The target was a YwqK family antitoxin of a toxin-antitoxin system from Pseudomonadota, possibly one domain of it.

Target sequence: MNKYLKLSLILFLIYSCSTNEVKEPVDCVNMVYKEGMAYFEDQVFSGSCIVYTGDKKMNQLLSFKRGAPSGVHEGYYYPGEELEFRGNRKRGEIHGDYQRYHLNGEVHMSGKLKKGFRVGLWSIYDNKGKLLEERKYFNGKIIDSTTYINE

Starting minibinder: EELTEEEIEKAFYEVKNEIMKLSPKEGKKVFLDFIESLSGEELEIFMNILATRMIAAVQLFLKDLDIDPETVAKIVKEKGEEALELFKEALKQ

Predicted complex (target, then binder):
């Protein structure tokens, strides 16, 4: 074997090992919820967990900070585990940017929430990226909407 | 014939996939028809699936379809108090 090819393969293996070390989420089935607080192995939980379907496909990724839902919240389509939605929770409530996707990966819905209420402009698209509807929310209430006709 | 838990869970995922192809208004109708189609016992199983596997996602799902949880609660209550209790647990996430 050429020594440069051998060195290249060795460097690739080293790089692959170094970049693949990631802390894994726990299984959410092992969480205990008491009064809105998440515990794992009898301790207040900080980190992430995966909710599985009955046949062990990833259904959701949940994040917790000191027992409270906080951080990234993702959902996945069944059975291919494609990203279905991505949002965030802040101190137990849905907050910030939120996107929901069609099965083919195109955006279906996007907008923002504040303390669990939809706020501002929300856009709804078909699975080809065409805008179907826009809604404006003020404190969780629809104050205007437009439906678009597509050819 | 009563559906098993596995059959109900998979049926829901297929319904959800169809809902994602539709407008929120059309998706709302499909979802409400789905829960109306379940027997009292099947609905209890479904609400338990929501409470244990769709953590925090039930509220997001209902909001995405512009469904008032009270509308769901009325349908569920007509089919059994146990299913209603489980629906309330699913909403607490």
């Amino acid at each position: 074997m050429n020594k440069y090819l051998k060195l290249s393969l060795i460097l690739f293996l080293i790089y692959s090992c170094s970049t693949n070390e990631v802390k894994e989420p726990v299984d959410c089935v092992n969480m205990v919820y008491k009064e809105g607080m998440a515990y794992f192995e009898d301790q207040v939980f900080s980190g992430s967990c995966i909710v599985y379907t009955g046949d062990k496909k990833m259904n959701q990724l949940l994040s917790f900070k000191r027992g409270a839902p906080s951080g990234v919240h993702e959902g996945y389509y069944y059975p291919g585990e494609e990203l279905e939605f991505r949002g965030n929770r802040k101190r137990g409530e849905i907050h910030g940017d939120y996107q929901r996707y069609h099965l083919n990966g195109e955006v279906h819905m996007s907008g923002k929430l504040k303390k669990g209420f939809r706020v501002g402009l929300w856009s709804i698209y078909d699975n080809k990226g065409k805008l179907l509807e826009e809604r404006k929310y003020f404190n969780g209430k629809i104050i205007d909407s437009t439906t678009y006709i597509n050819e | 014939e009563e559906l098993t838990e596995e059959e109900i869970e998979k049926a829901f995922y297929e319904v959800k996939n169809e809902i994602m192809k539709l407008s929120p208004k059309e998706g709302k109708k499909v979802f409400l028809d789905f829960i109306e189609s379940l027997s009292g016992e099947e609905l209890e199983i479904f609400m338990n699936i929501l409470a244990t596997r769709m953590i925090a996602a039930v509220q997001l799902f209902l909001k995405d379809l512009d469904i008032d949880p009270e509308t769901v609660a009325k349908i569920v209550k007509e089919k059994g108090e146990e299913a209603l209790e489980l629906f309330k647990e699913a909403l607490k996430q």

None of these binders was made or assayed, so all structures and effects on binding are predictions.

## Step 1: E9L, N17I, A56D

The binder's E9 and N17 hydrogen-bonded to the target backbone at G54 and Y78, while its A56 rested against target R89. In simulations, the triple variant bound far less favorably than the parent sequence. No reliable pose emerged, perhaps because leucine and isoleucine side chains cannot form hydrogen bonds.

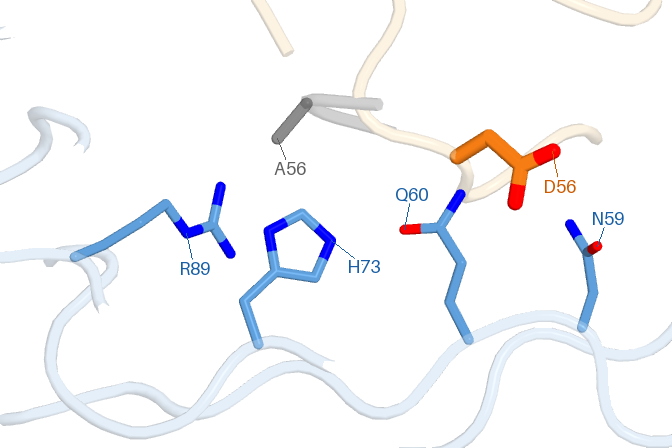
A56D overlaid on the parent's pose near target H73 and R89, with the old side chain gray, the new one orange and target residues blue. Here and below, any dashes link polar atoms that lie close in one sampled model; the text counts only contacts that most of the models share.

## Step 2: E9Q, L22I, R53V

Besides E9, these swaps replaced L22, which grazed target H108, and R53, whose backbone bonded to target N59 and Q60. Per the model, they probably impaired recognition severely. The binder's placement became uncertain; β-branched valine may have distorted the backbone at the end of helix 3.

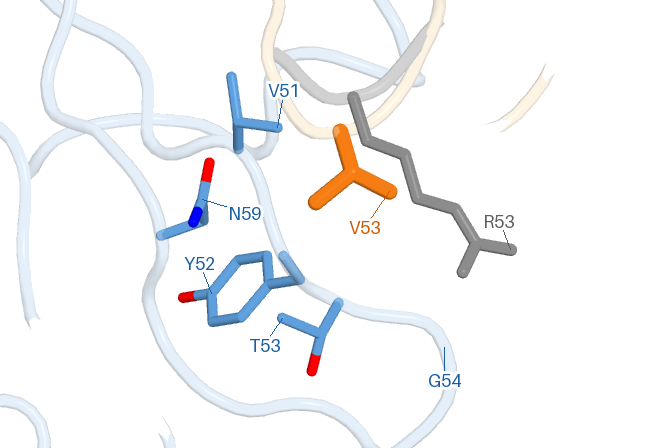
R53V near target V51, Y52, T53 and N59.

## Step 3: M20Y, K28E

Binder M20 lay against target Y77 and R100, whereas K28, in helix 2, had no lasting contact. After these swaps, the binder showed a predicted gain in affinity and became the parent sequence.

Y20 kept the contact with R100, plausibly because an aromatic ring suits arginine's flat guanidinium group. E28 stayed clear of the target. Binder N17 traded its bond to target Y78 for contact with Y77, and the backbone of binder I55 bonded to target Q60. Neither swap could be credited alone.

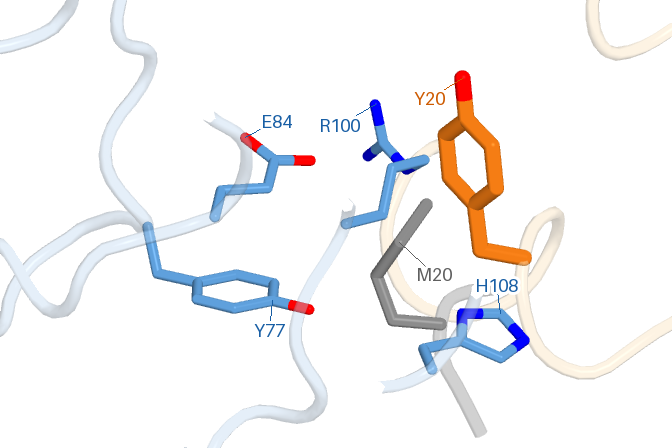
M20Y near target Y77, E84, R100 and H108.

## Step 4: E9R, Y13W, A56G

Binder E9 and Y13 both leaned on target T53, with Y13 also meeting Y78; binder A56 brushed target H73 and R89. With these swaps, binding was expected to be much poorer. The complex had no convincing arrangement. Charge reversal, a bulkier ring or a looser loop could each have contributed.

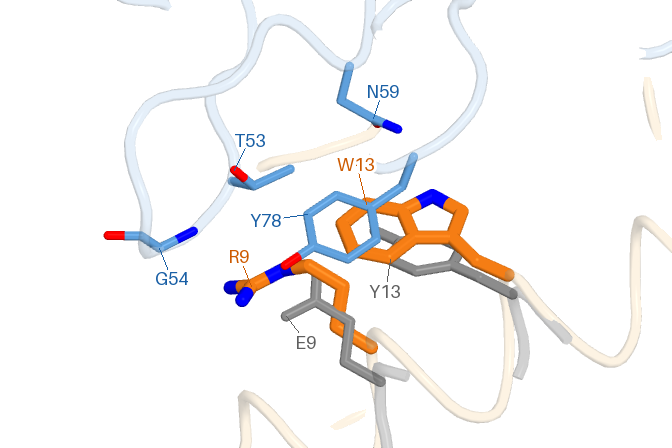
Y13W and E9R near target T53, G54 and Y78.

## Step 5: P24S, K63R, D64E

In binder helix 4, K63 bonded to the backbone of target G116, and D64 formed salt bridges with target R100 and R118. Binder P24 skimmed target R135. Carrying these swaps, the binder was predicted to attach far less firmly. Its pose was unresolved, so preserving the charges had not sufficed; side-chain reach may also have mattered.

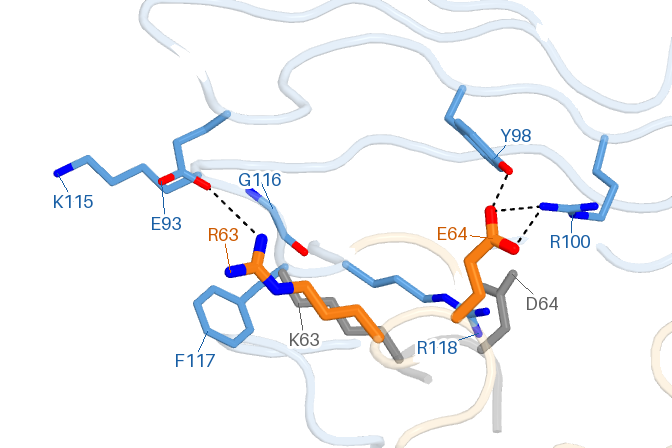
D64E and K63R near target Y98, R100, G116 and R118.

## Step 6: N17D, Y20F

Binder N17 touched target Y77, and binder Y20 touched target R100. The variant's computed affinity sank far below that of the parent sequence. No dependable structure showed why, although aspartate placed a charge where an aromatic ring had been the neighbor, and phenylalanine lacked tyrosine's hydroxyl.

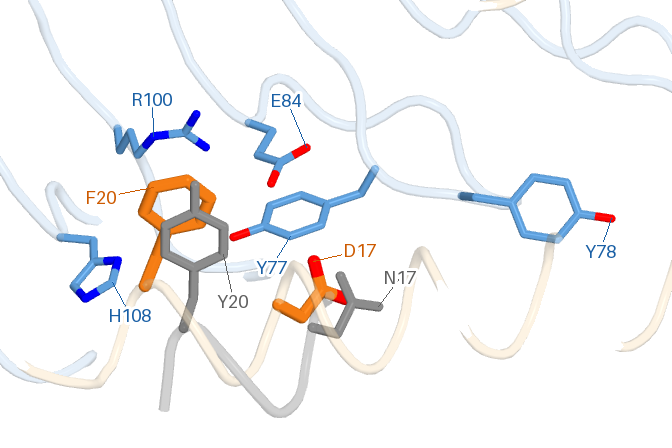
Y20F and N17D near target Y77, Y78 and R100.

## Step 7: Y13E, D64L

These swaps replaced the binder ring lying against target T53 and Y78 and the carboxylate pairing with target R100 and R118. In simulations, the variant bound much less favorably. It found no clear position, consistent with losing both aromatic packing and charge complementarity.

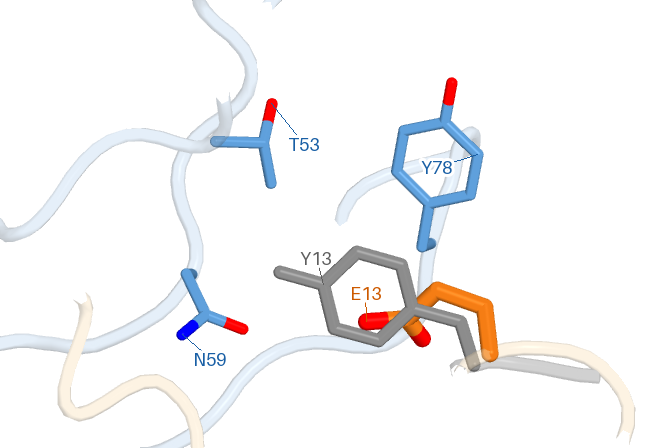
Y13E overlaid on the parent's pose near target T53, N59 and Y78.

## Step 8: K10R, D64E

Binder K10 lay along target Y78, and binder D64 bridged the same target arginines. Per the model, lengthening both side chains probably weakened recognition greatly.

R10 only grazed Y78. E64 retained the salt bridge to R100 and hydrogen-bonded to target Y98, but held R118 only through its own backbone. The shorter aspartate may have fitted the arginines better, though K10R could have shared the cost.

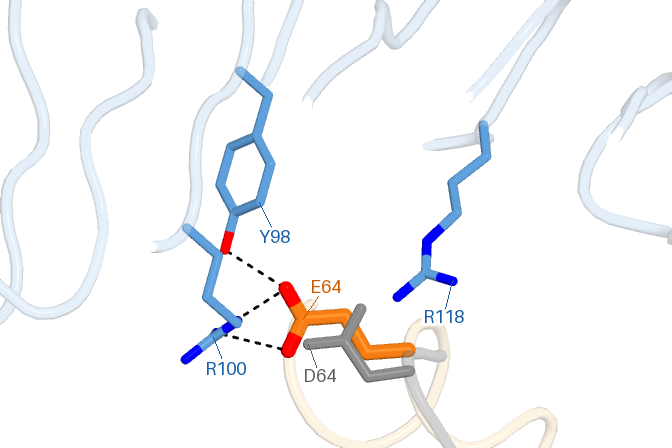
D64E near target Y98, R100 and R118.

## Step 9: K10N, D64Y

The binder's contact with target Y78 through K10 and its salt bridges through D64 were again involved. After these swaps, the binder showed a large predicted loss in affinity. Its docking was indeterminate, plausibly because bulky, neutral tyrosine could not balance the arginines' charge.

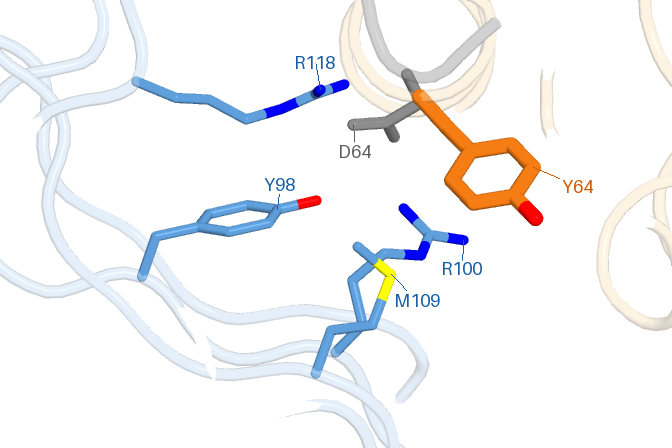
D64Y overlaid on the parent's pose near target Y98, R100 and R118.

## Step 10: Y13L, N17D, R53L

Binder Y13 met target T53 and Y78, and N17 met target Y77. Binder R53 touched target T53 and bonded through its backbone to target N59 and Q60. With all three replaced, binding was expected to be far poorer. No trustworthy pose remained; leucine may have been a poor substitute for a flat ring or a long polar chain.

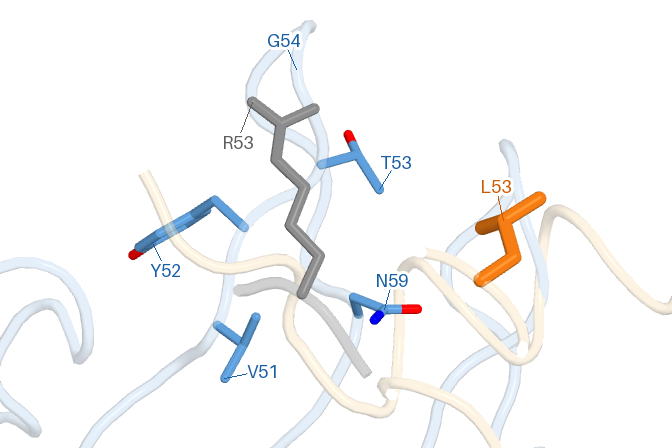
R53L overlaid on the parent's pose near target V51, T53 and N59.

## Step 11: Y20K, P24F, I55E

Binder Y20 rested on target R100, and P24 brushed target R135. In the binder's loop, I55 lay against target L62 and bonded through its backbone to target Q60. Carrying these swaps, the binder was modelled as attaching much less firmly. Its placement was unclear, but lysine beside arginine and glutamate beside leucine were both plausible mismatches.

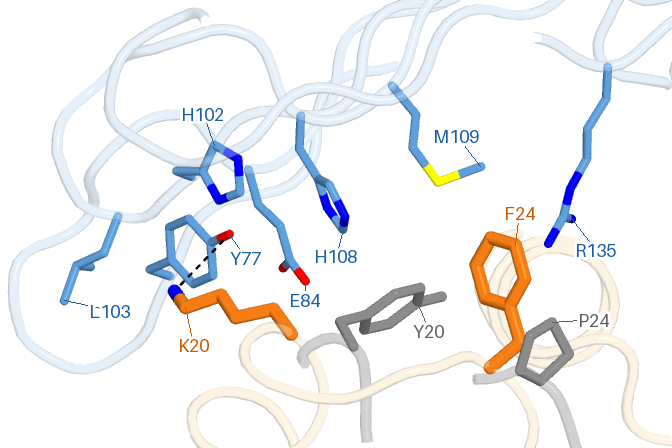
Y20K and P24F near target Y77, H108 and R135.

## Step 12: K10M, K16R, N17Y

Binder K10 and N17 touched target Y78 and Y77, respectively, while binder K16 paired with target E84 near the like-charged R100. The variant's predicted affinity fell well below that of the parent sequence, a large drop.

Yet M10 and Y17 kept their aromatic partners, R16 kept the salt bridge, and binder L60 regained contact with target I94. The contacts did not explain the loss.

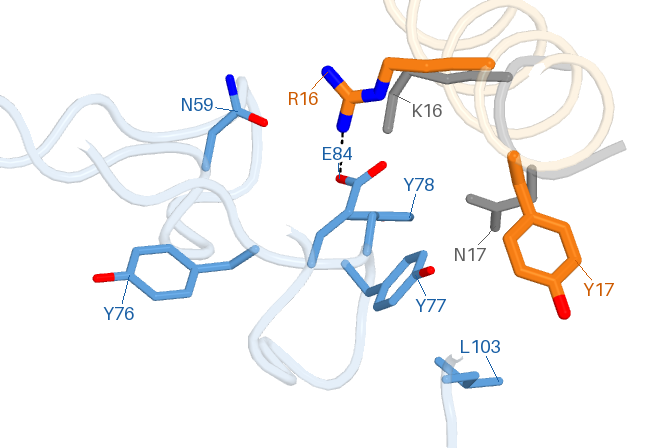
K16R and N17Y near target Y77, Y78 and E84.

## Step 13: Y13F, P24G

Binder Y13 sat against target T53 and Y78, while binder P24 scarcely reached target R135. In simulations, the variant bound far less favorably. It lacked a credible pose, leaving open whether the missing hydroxyl or a more flexible start to helix 2 was responsible.

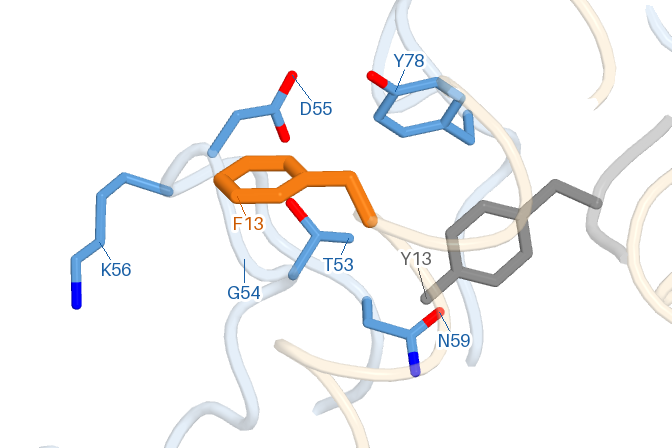
Y13F overlaid on the parent's pose near target T53, G54 and Y78.

## Step 14: N17F, M54N

Binder N17 contacted target Y77, and binder M54 lightly touched target N59 and Q60. Per the model, the swaps probably damaged recognition badly. No well-defined complex resulted. Like tyrosine before it, phenylalanine may have been too large for position 17.

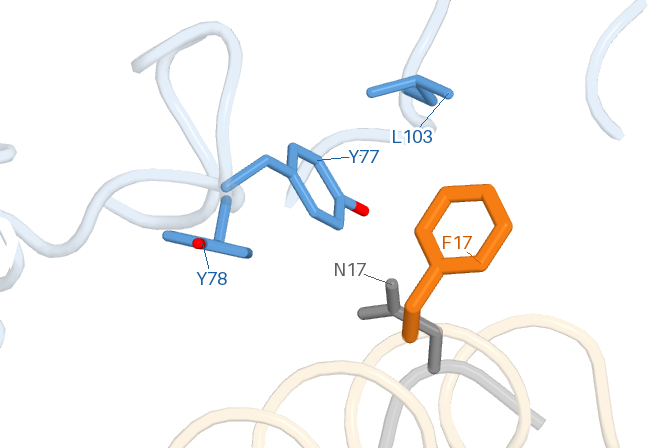
N17F near target Y77, Y78 and L103.

## Step 15: Y20M, M54R, K63Q

Binder Y20 lay on target R100, M54 skimmed target N59 and Q60, and K63 touched target G116 and bonded to its backbone. After these swaps, the binder showed a large predicted gain in affinity and became the parent sequence.

The restored M20 met target Y77, and binder N17 recovered its bond to target Y78. R54 lay against target Y33, a pairing suited to cation–π attraction, and its backbone bonded to target Q60. Q63 bonded to the backbone of target G116 and R118 and nestled against R118. A neutral amide may have suited this positive neighborhood better than lysine, although no swap was isolated.

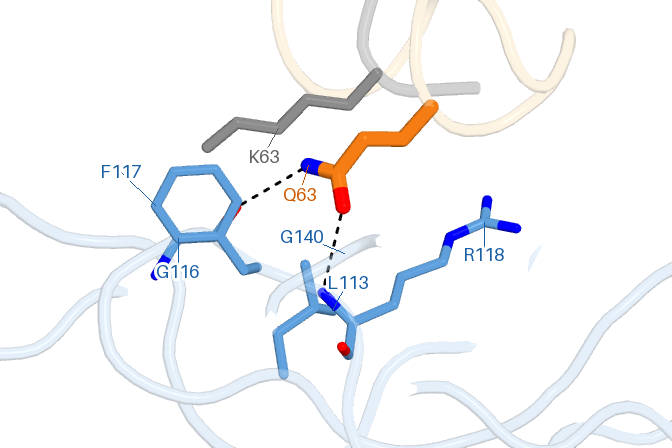
K63Q near target G116, F117 and R118.

## Step 16: K10D, A57S, Q63M

Binder K10 now only grazed target D55 and Y78, A57 rested on target F85, and Q63 held the target's G116–R118 loop. With these swaps, binding was expected to be comparable, and the parent sequence was retained.

D10 had no persistent partner, and S57 only brushed the target. M63 lay against target Y98, L113 and R118, so nonpolar packing may have compensated for glutamine's hydrogen bonding. The salt bridge to R118 passed from binder D64 to D66.

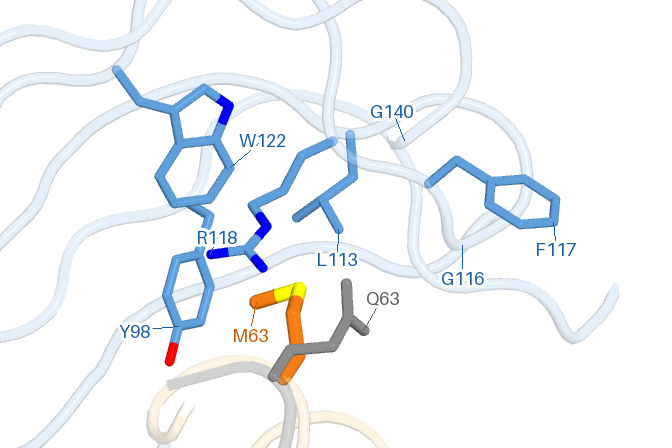
Q63M near target Y98, L113 and R118.

## Step 17: R53K, L60P, D66Y

Binder R53 skirted target residues V51 to G54, L60 sat against target F85, I94 and Y98, and D66 paired with target R135. Carrying these swaps, the binder was predicted to attach far less firmly. Its pose could not be established. Proline could have disrupted helix 4 and its hydrophobic contacts, while tyrosine removed a complementary charge.

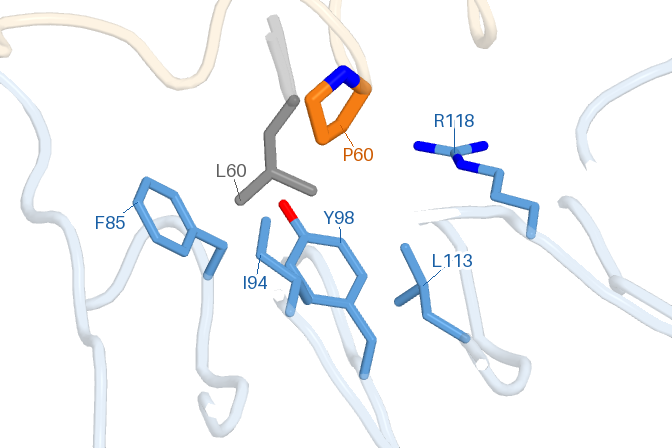
L60P near target F85, I94 and Y98.

## The final design

The best design came from step 15. It differed from the start by K28E, M54R and K63Q and was predicted to bind far better, with a confidently modelled interface.

Final sequence: EELTEEEIEKAFYEVKNEIMKLSPKEGEKVFLDFIESLSGEELEIFMNILATRRIAAVQLFLQDLDIDPETVAKIVKEKGEEALELFKEALKQ

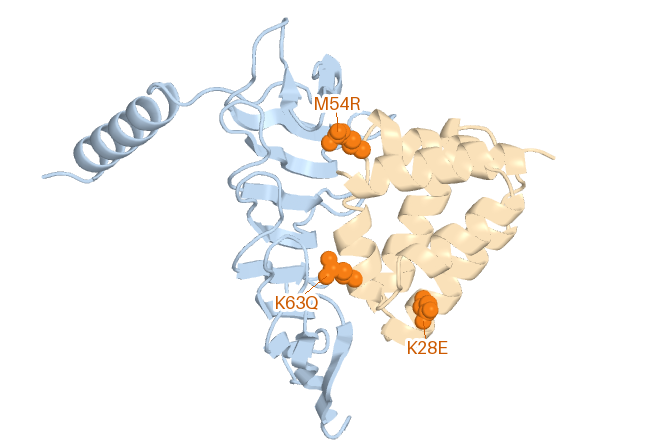
The final complex, with the target pale blue, the binder pale orange and the side chains that differ from the start as orange spheres.

## What the predictions favored

Because swaps always came in groups, these preferences remained inferences. Along binder helix 1, the predictions favored E9 and N17 bonding to the target backbone, Y13 against target T53 and Y78, K16 paired with target E84, and M20 beside target Y77, though tyrosine was also accommodated at 20.

In the following part of the interface, they favored keeping binder R53 and placing arginine at 54 against target Y33, with the binder's loop backbone bonding to target N59 and Q60. Helix 4 was best served by hydrophobic L60 against target F85, I94 and Y98, and by neutral glutamine or methionine at 63. The short acidic side chains of binder D64 and D66 complemented target R100, R118 and R135.

The predictions argued against proline at binder position 60, a positive charge at 20, and replacing E9, Y13, N17 or D64. Even conservative swaps such as Y13F and D64E appeared only in variants predicted to bind far more weakly.